Interviewer: The target is a dehydratase, or possibly one domain of it.

Target sequence: MMWYEDIEPGRVSELGSYTFTADDIVGFASQFDPQPFHLSDEAARNSLFGRLAASGWQTASVFMKLNVERIERNKAAYIARGETPPALGPSPGFDNMRWPRPVLAGDTVTYRSTTLSKRLSATRAGWGLFQELNEGFNQNGDKVFEFTANVFAPVRLAGAA

Starting minibinder: GEEDQKEVLNFLEQQAKEVMELVKDMPDEERVMVESEFATIMYKIIYENYKNSDNKEFKKRLFRLFMQIGQMMNPNMYFLYYLWEMYNS

This is the structural model for those sequences.
Amino acid sequence: MMWYEDIEPGRVSELGSYTFTADDIVGFASQFDPQPFHLSDEAARNSLFGRLAASGWQTASVFMKLNVERIERNKAAYIARGETPPALGPSPGFDNMRWPRPVLAGDTVTYRSTTLSKRLSATRAGWGLFQELNEGFNQNGDKVFEFTANVFAPVRLAGAA
Amino acid sequence: GEEDQKEVLNFLEQQAKEVMELVKDMPDEERVMVESEFATIMYKIIYENYKNSDNKEFKKRLFRLFMQIGQMMNPNMYFLYYLWEMYNS
Repeated sequence: MMWYEDIEPGRVSELGSYTFTADDIVGFASQFDPQPFHLSDEAARNSLFGRLAASGWQTASVFMKLNVERIERNKAAYIARGETPPALGPSPGFDNMRWPRPVLAGDTVTYRSTTLSKRLSATRAGWGLFQELNEGFNQNGDKVFEFTANVFAPVRLAGAA
Repeated sequence: GEEDQKEVLNFLEQQAKEVMELVKDMPDEERVMVESEFATIMYKIIYENYKNSDNKEFKKRLFRLFMQIGQMMNPNMYFLYYLWEMYNS
């Protein structure tokens, strides 16, 4: 997480990549999303996906794994500069998550976050909001995952008051 | 035990219903925030019980409730975080 003042609209953050192996896909789906087309290639061939596909929730949870790693890097960077890192803020729910194309067994998904805008909160003094577009792309450059989040960030100068 | 597990499930179901009733007439921005804050607490309680249990039926019920709360109150970053954590637990 970053202080509101340090957030730069237009900045793109590369979060990293993850390879969705068949074993990982089946392992996740067997516990959390046991649809036939997430469990075997044979069942998937008879589906709209055509091949073994990852649960959309697996794709989303991997984004969050990589995002936590970014949060930890940002905290470490503040500490390395002798600065206090900001606290994590509330996370408003999102209703716009989508999966434009399936993630198939063997695909590598690369995730990125783009800061679209920021503004001071009208209802929470000492907080700002920024809008962040989160995306995942497979090895062919196809978009497989996206959502937009409103993210709270504390204002450094208001905390100093 | 199993009686404590039933009490946790009943408590969480009741809390989810009470939150939905509490927020139903709030303005959208406030409603989304209040839902998300309460949902985050419930996701954490579910995860803690999930990781500390060997009871497969209890874990299935916890996960079903986790998904229901996420659907009712829209998933947030903490929902995604605890989903990943339950997979690795």

Designer: Every structure and binding outcome here is predicted by modelling, not measured.

Interviewer: Take Val32→Asp with Leu83→Glu. Binder Val32 touches target Pro92, and Leu83, in helix 4, touches target Phe28, Trp57 and Ser61. Is this design predicted to bind more tightly than the start?

Designer: No, far less tightly, and the model cannot place it reliably. Charges probably suit these largely nonpolar surroundings poorly, though either substitution could be responsible. The start remains the current lead.

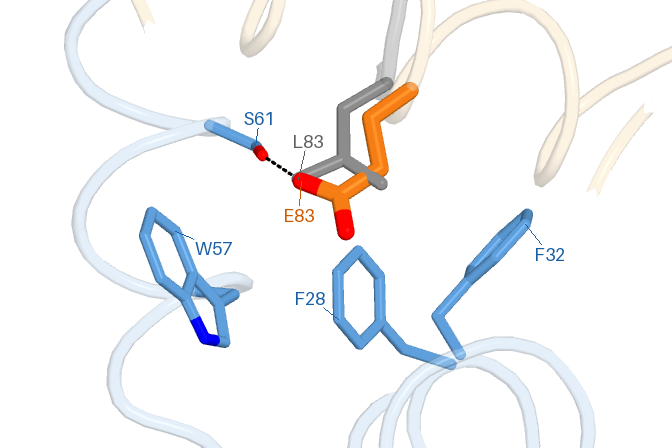
Leu83→Glu near target Phe28, Phe32, Trp57 and Ser61, with the old side chain gray, the new one orange and target residues blue. Each close-up shows one of several predicted models, with close polar atoms joined by dashes; the text follows the consensus of the predictions, so the two can differ.

Interviewer: Next, Glu29→Tyr and Phe79→Trp. Glu29, in helix 2, grazes target Arg119 and Thr123, while Phe79 rests on target Trp57. What is the predicted consequence?

Designer: Decline, and a steep one. Tyr29 meets target Thr123 and Trp79 still rests on Trp57. Losing an acid near an arginine may hurt, and the larger ring at 79 finds no extra partner.

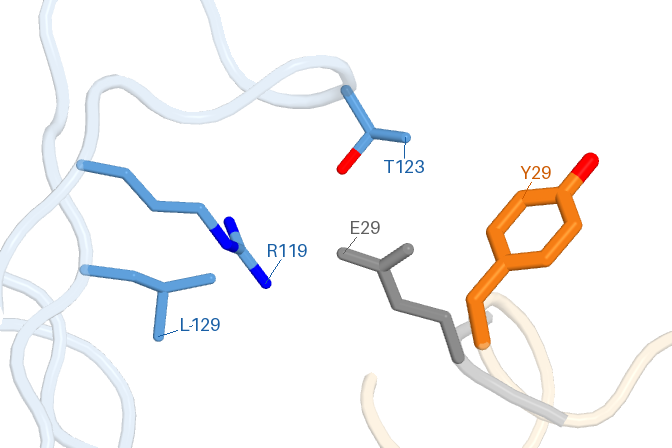
Glu29→Tyr near target Arg119, Thr123 and Leu129.

Interviewer: Now Asn74→Leu and Leu80→Phe. Loop residue Asn74 touches target Gly93 and Phe94; Leu80 sits among target Trp57, Ala60, Met64, Phe94 and Met97. Stronger binder, weaker binder or no change?

Designer: A much weaker binder, by prediction. Leu74 trades target Phe94 for Asp95, and Phe80 adds target Ser61. Binder Met33 and Ser36 both leave target Pro92, so extra bulk may be shifting the binder.

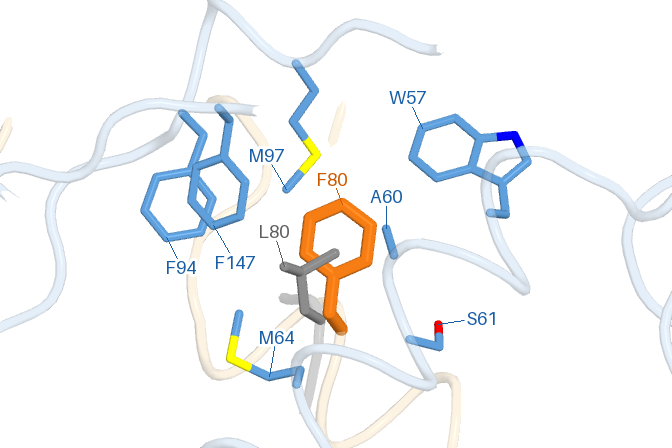
Leu80→Phe among target Trp57, Ala60, Ser61, Met64, Phe94 and Met97.

Interviewer: What is the impact of Pro75→Ala with Leu83→Ile? Pro75 lies against target Phe94, their backbones hydrogen-bonded, and Leu83 touches target Phe28, Trp57 and Ser61.

Designer: Strongly negative, the model suggests. Both new residues keep those contacts, but binder Ser36 loses its hold on target Pro92 and Gly93, and Glu37 its salt bridge to target Arg124. A looser loop or isoleucine's different branching might alter the fit.

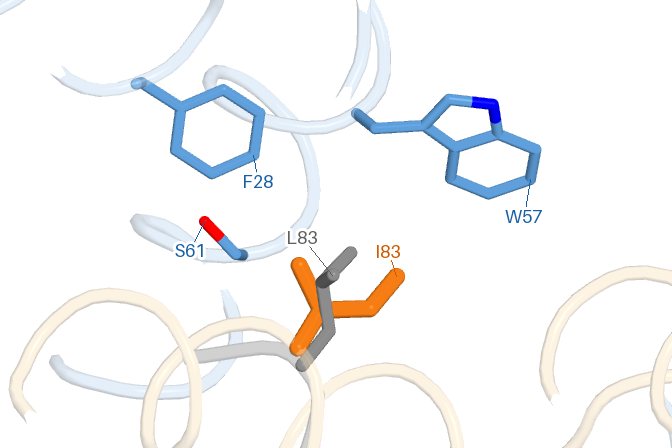
Leu83→Ile beside target Phe28, Trp57 and Ser61.

Interviewer: Glu29→Pro and Glu37→Tyr replace the acid near target Arg119 and the one paired with target Arg124. Do they weaken or strengthen the association?

Designer: They are predicted to weaken it greatly. Neither new residue makes steady contact. Two acids facing a basic patch are gone, and proline may also distort helix 2.

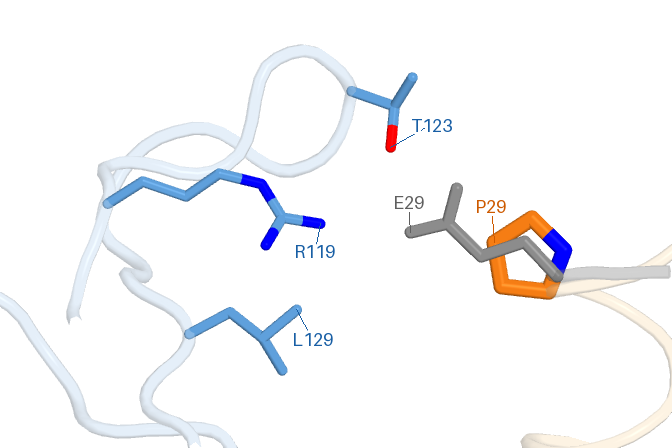
Glu29→Pro near target Arg119, Thr123 and Leu129.

Interviewer: Consider Met77→Lys and Tyr87→Leu, both in helix 4. Met77 nestles against target Phe63, Met64, Ser91, Phe94 and Phe147; Tyr87 lies on target Phe28 and Phe32. Is affinity gained or lost?

Designer: Much of the predicted affinity is lost, and no trustworthy pose emerges. Lysine may suit that pocket badly, or leucine may be a poor stand-in for a ring against two phenylalanines.

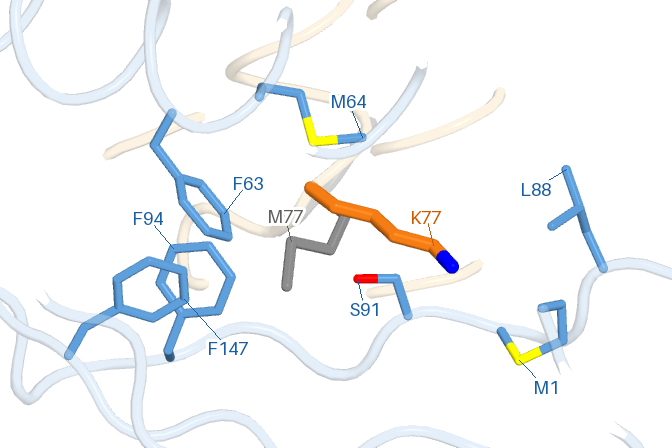
Met77→Lys, laid onto the earlier design's pose, near target Phe63, Met64, Ser91, Phe94 and Phe147.

Interviewer: In helix 3, binder Phe63 touches target Phe32 and Met67 touches target Trp57. Does Phe63→Tyr with Met67→Thr bind more tightly than the current lead?

Designer: No, far less tightly in the model. Tyr63 adds a hydrogen bond to the backbone of target Phe32, but Thr67 loses Trp57. Threonine is probably too short to cover that ring.

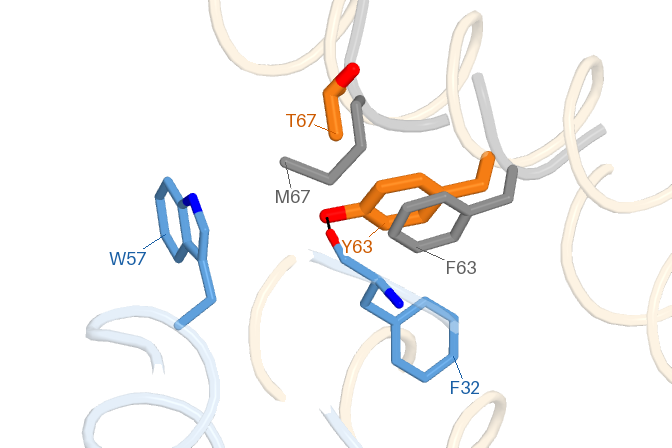
Phe63→Tyr and Met67→Thr beside target Phe32 and Trp57.

Interviewer: Then Ser36→Tyr and Met67→Trp. Ser36 touches target Pro92 and hydrogen-bonds to the backbone of target Ser91 and Gly93; Met67 meets target Trp57. One word?

Designer: Decline, predicted to be large. Trp67 retains its partner, while Tyr36 lies along target Pro90, Ser91 and Pro92 without the hydrogen bonds. Binder Pro75 also loses its backbone bond, suggesting that the added bulk disturbs the fit along this target loop.

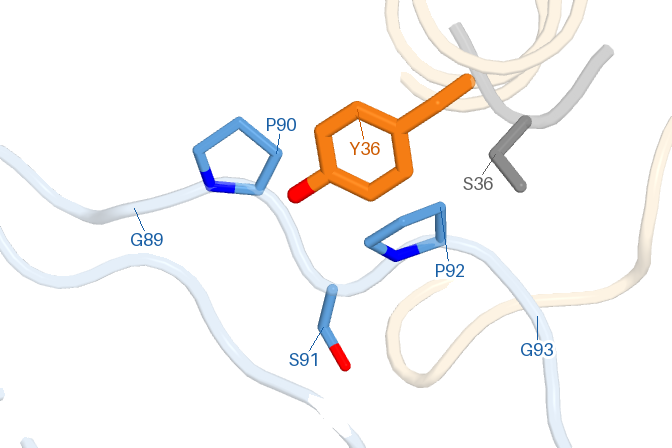
Ser36→Tyr along the target loop from Gly89 to Gly93.

Interviewer: Where would you sort Phe79→Met with Leu80→Phe? Phe79 rests on target Trp57, and Leu80 fills the neighbouring hydrophobic pocket.

Designer: Under weaker binder, as predicted. Met79 leaves target Trp57 and only brushes Phe94. Phe80 adds contact and a backbone hydrogen bond with target Ser61, but binder Val32 and Met33 lose target Pro92. Gains around helix 4 may come at helix 2's expense.

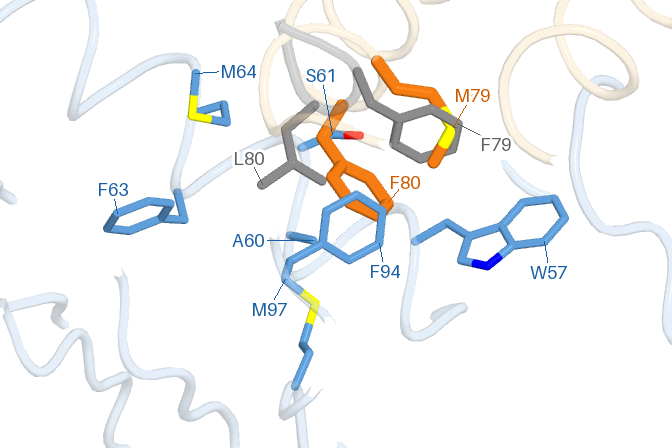
Leu80→Phe and Phe79→Met near target Trp57, Ala60, Ser61, Met64 and Phe94.

Interviewer: How about Glu29→Asn and Tyr78→Phe? Glu29 skims target Arg119 and Thr123; Tyr78 touches target Ser91 and hydrogen-bonds to the backbone of Gly89.

Designer: Most likely a very negative effect on predicted binding. Asn29 has no steady partner, and Phe78 keeps target Ser91 but lacks the hydroxyl for that bond. Both give up polar chemistry with little apparent compensation.

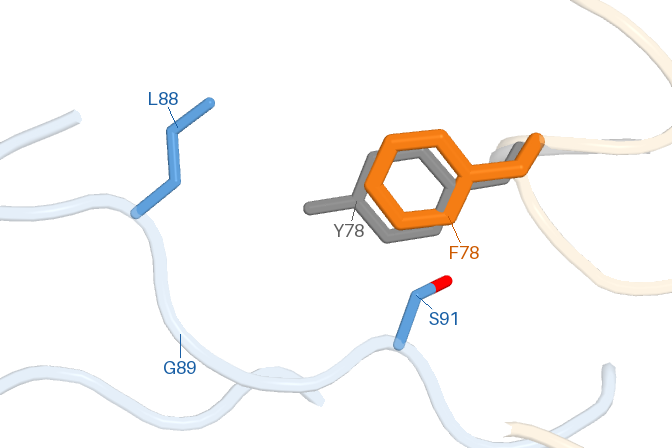
Tyr78→Phe beside target Leu88, Gly89 and Ser91.

Interviewer: Do Pro75→Ala and Trp84→Phe weaken or strengthen binding? Pro75 holds target Phe94, and Trp84 spans target Ser61, Val62 and Lys65.

Designer: They weaken it sharply in the prediction. Ala75 keeps its contacts, but Phe84 no longer reaches target Val62. The smaller ring could matter, as could losing proline's rigidity.

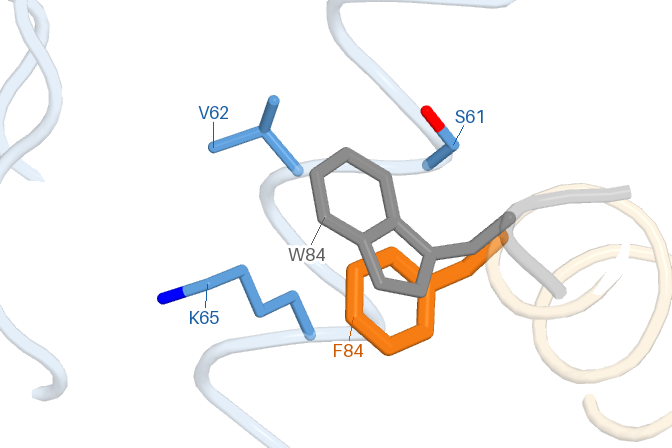
Trp84→Phe against target Ser61, Val62 and Lys65.

Interviewer: Next, Val32→Ala and Tyr78→Trp. Val32 touches target Pro92, and Tyr78 contacts target Gly89 and Ser91. Does this design gain or lose affinity?

Designer: It gains predicted affinity and becomes the current lead. Ala32 still touches target Pro92. Trp78 gives up the hydrogen bond and settles against target Met64, Val68, Ile71 and Leu88, a hydrophobic patch that plausibly rewards its broad ring. Binder Glu29 also gains hydrogen bonds to target Ser121 and Thr123, although Ser36 loses its bond to Ser91. Neither substitution can take sole credit.

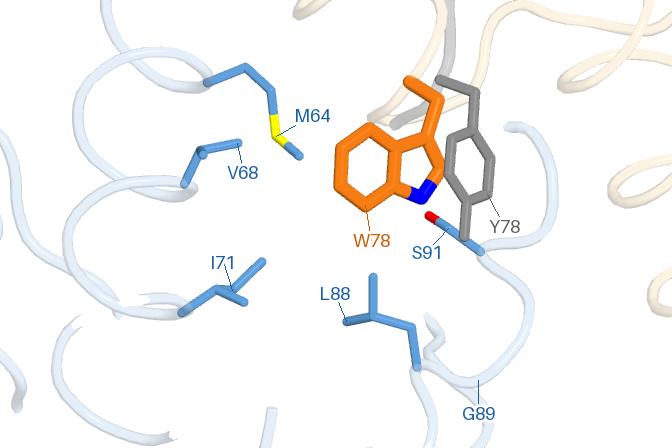
Tyr78→Trp near target Met64, Val68, Ile71, Leu88, Gly89 and Ser91.

Interviewer: On that lead come Met33→Phe and Met77→Glu. Met33 now touches target Pro90, Arg124, Trp127 and Phe152; Met77 touches target Phe63, Met64, Ser91, Phe147 and Ala149. Is binding tighter?

Designer: Yes, it is predicted to be tighter, and both are carried forward. Phe33 keeps the same partners, perhaps fitting their rings better. Glu77 loses target Phe63, makes a backbone hydrogen bond to Ser91, and sits near the like charge of target Glu132. The contacts don't clearly explain the gain, and the glutamate may merely be tolerated.

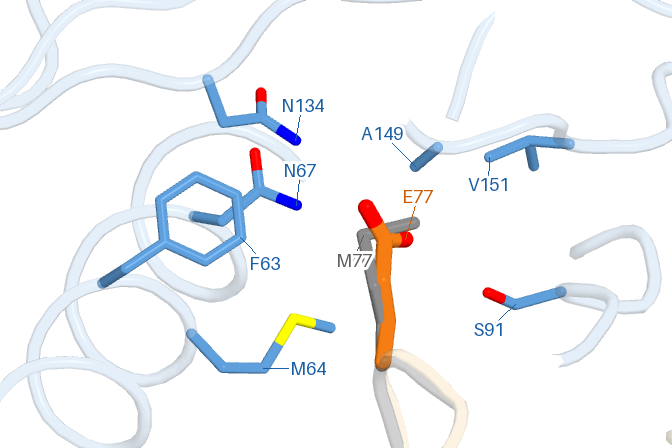
Met77→Glu near target Phe63, Met64, Asn67, Ser91, Asn134 and Ala149.

Interviewer: Now Val34→Ile and Leu80→Phe. Val34 hardly reaches target Arg124, while Leu80 touches target Trp57, Ala60, Met64, Phe94 and Phe147. Your verdict?

Designer: Decline, a large one in the model. Ile34 makes no steady contact. Phe80 gains target Ser61 and Met97 but loses Phe147, and binder Asn74 and Asn76 lose contacts with the target loop. Phe80 has fared worse with every companion substitution, which suggests a pocket sized for leucine.

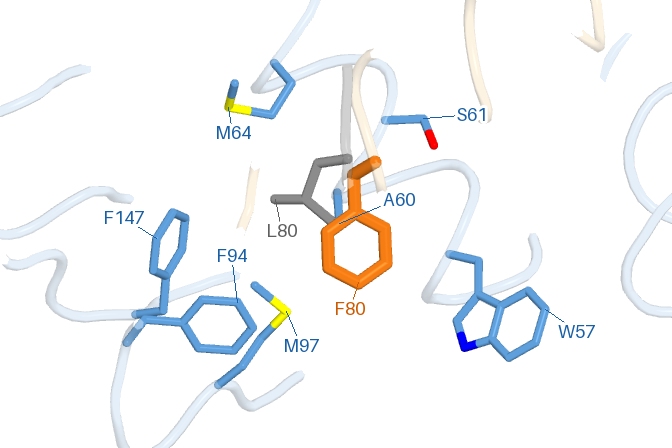
Leu80→Phe among target Trp57, Ala60, Ser61, Met64, Phe94, Met97 and Phe147.

Interviewer: Take Glu30→Asp and Glu85→Leu. Glu30 forms a salt bridge with target Arg124, and Glu85 has no steady partner. Stronger, weaker or no change?

Designer: Essentially no predicted change, so the current lead stays. Asp30 keeps the salt bridge and adds a hydrogen bond to target Thr123, while Leu85 remains off the interface. Either acid seems able to serve at 30.

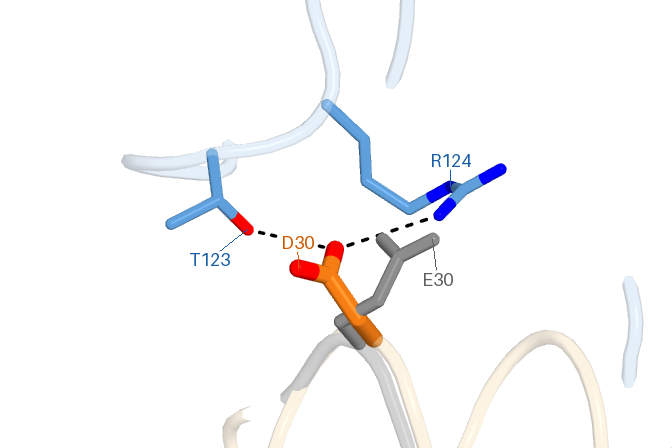
Glu30→Asp beside target Thr123 and Arg124.

Interviewer: Which design is best overall?

Designer: The one carrying Val32→Ala, Met33→Phe, Met77→Glu and Tyr78→Trp. It is predicted to bind better than the start, with a confidently modelled interface.

Final sequence: GEEDQKEVLNFLEQQAKEVMELVKDMPDEERAFVESEFATIMYKIIYENYKNSDNKEFKKRLFRLFMQIGQMMNPNEWFLYYLWEMYNS

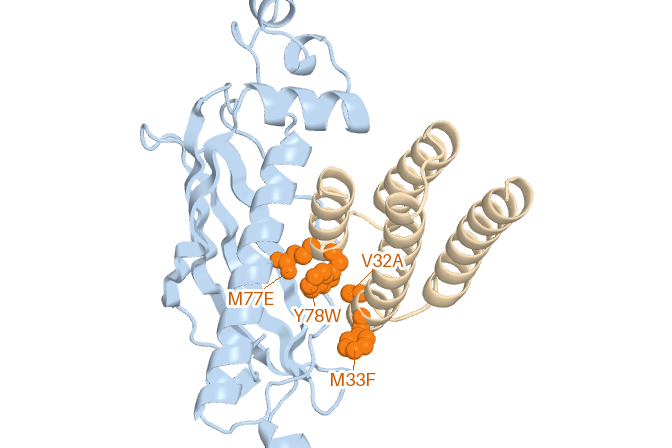
The final complex, with the target pale blue, the binder pale orange and side chains that differ from the start as orange spheres.

Interviewer: What does this target want from a binder?

Designer: The predictions favor a largely hydrophobic face on helix 4: Trp78 on the patch around target Val68 and Ile71, Leu80 and Leu83 beside target Trp57, and large aromatics at 79, 84 and 87. Binder Met67 helps cover target Trp57, while Pro75 and Asn76 hold the backbone of the target's loop.

On helix 2, they favor a small nonpolar residue at 32, phenylalanine at 33, and acids at 29 and 30 facing target Arg119 and Arg124.

Since substitutions come in pairs, individual blame is uncertain. Still, the predictions argue against bulky rings at 36 or 80, charges at 32 or 83, lysine at 77, and removing Glu29 or Pro75.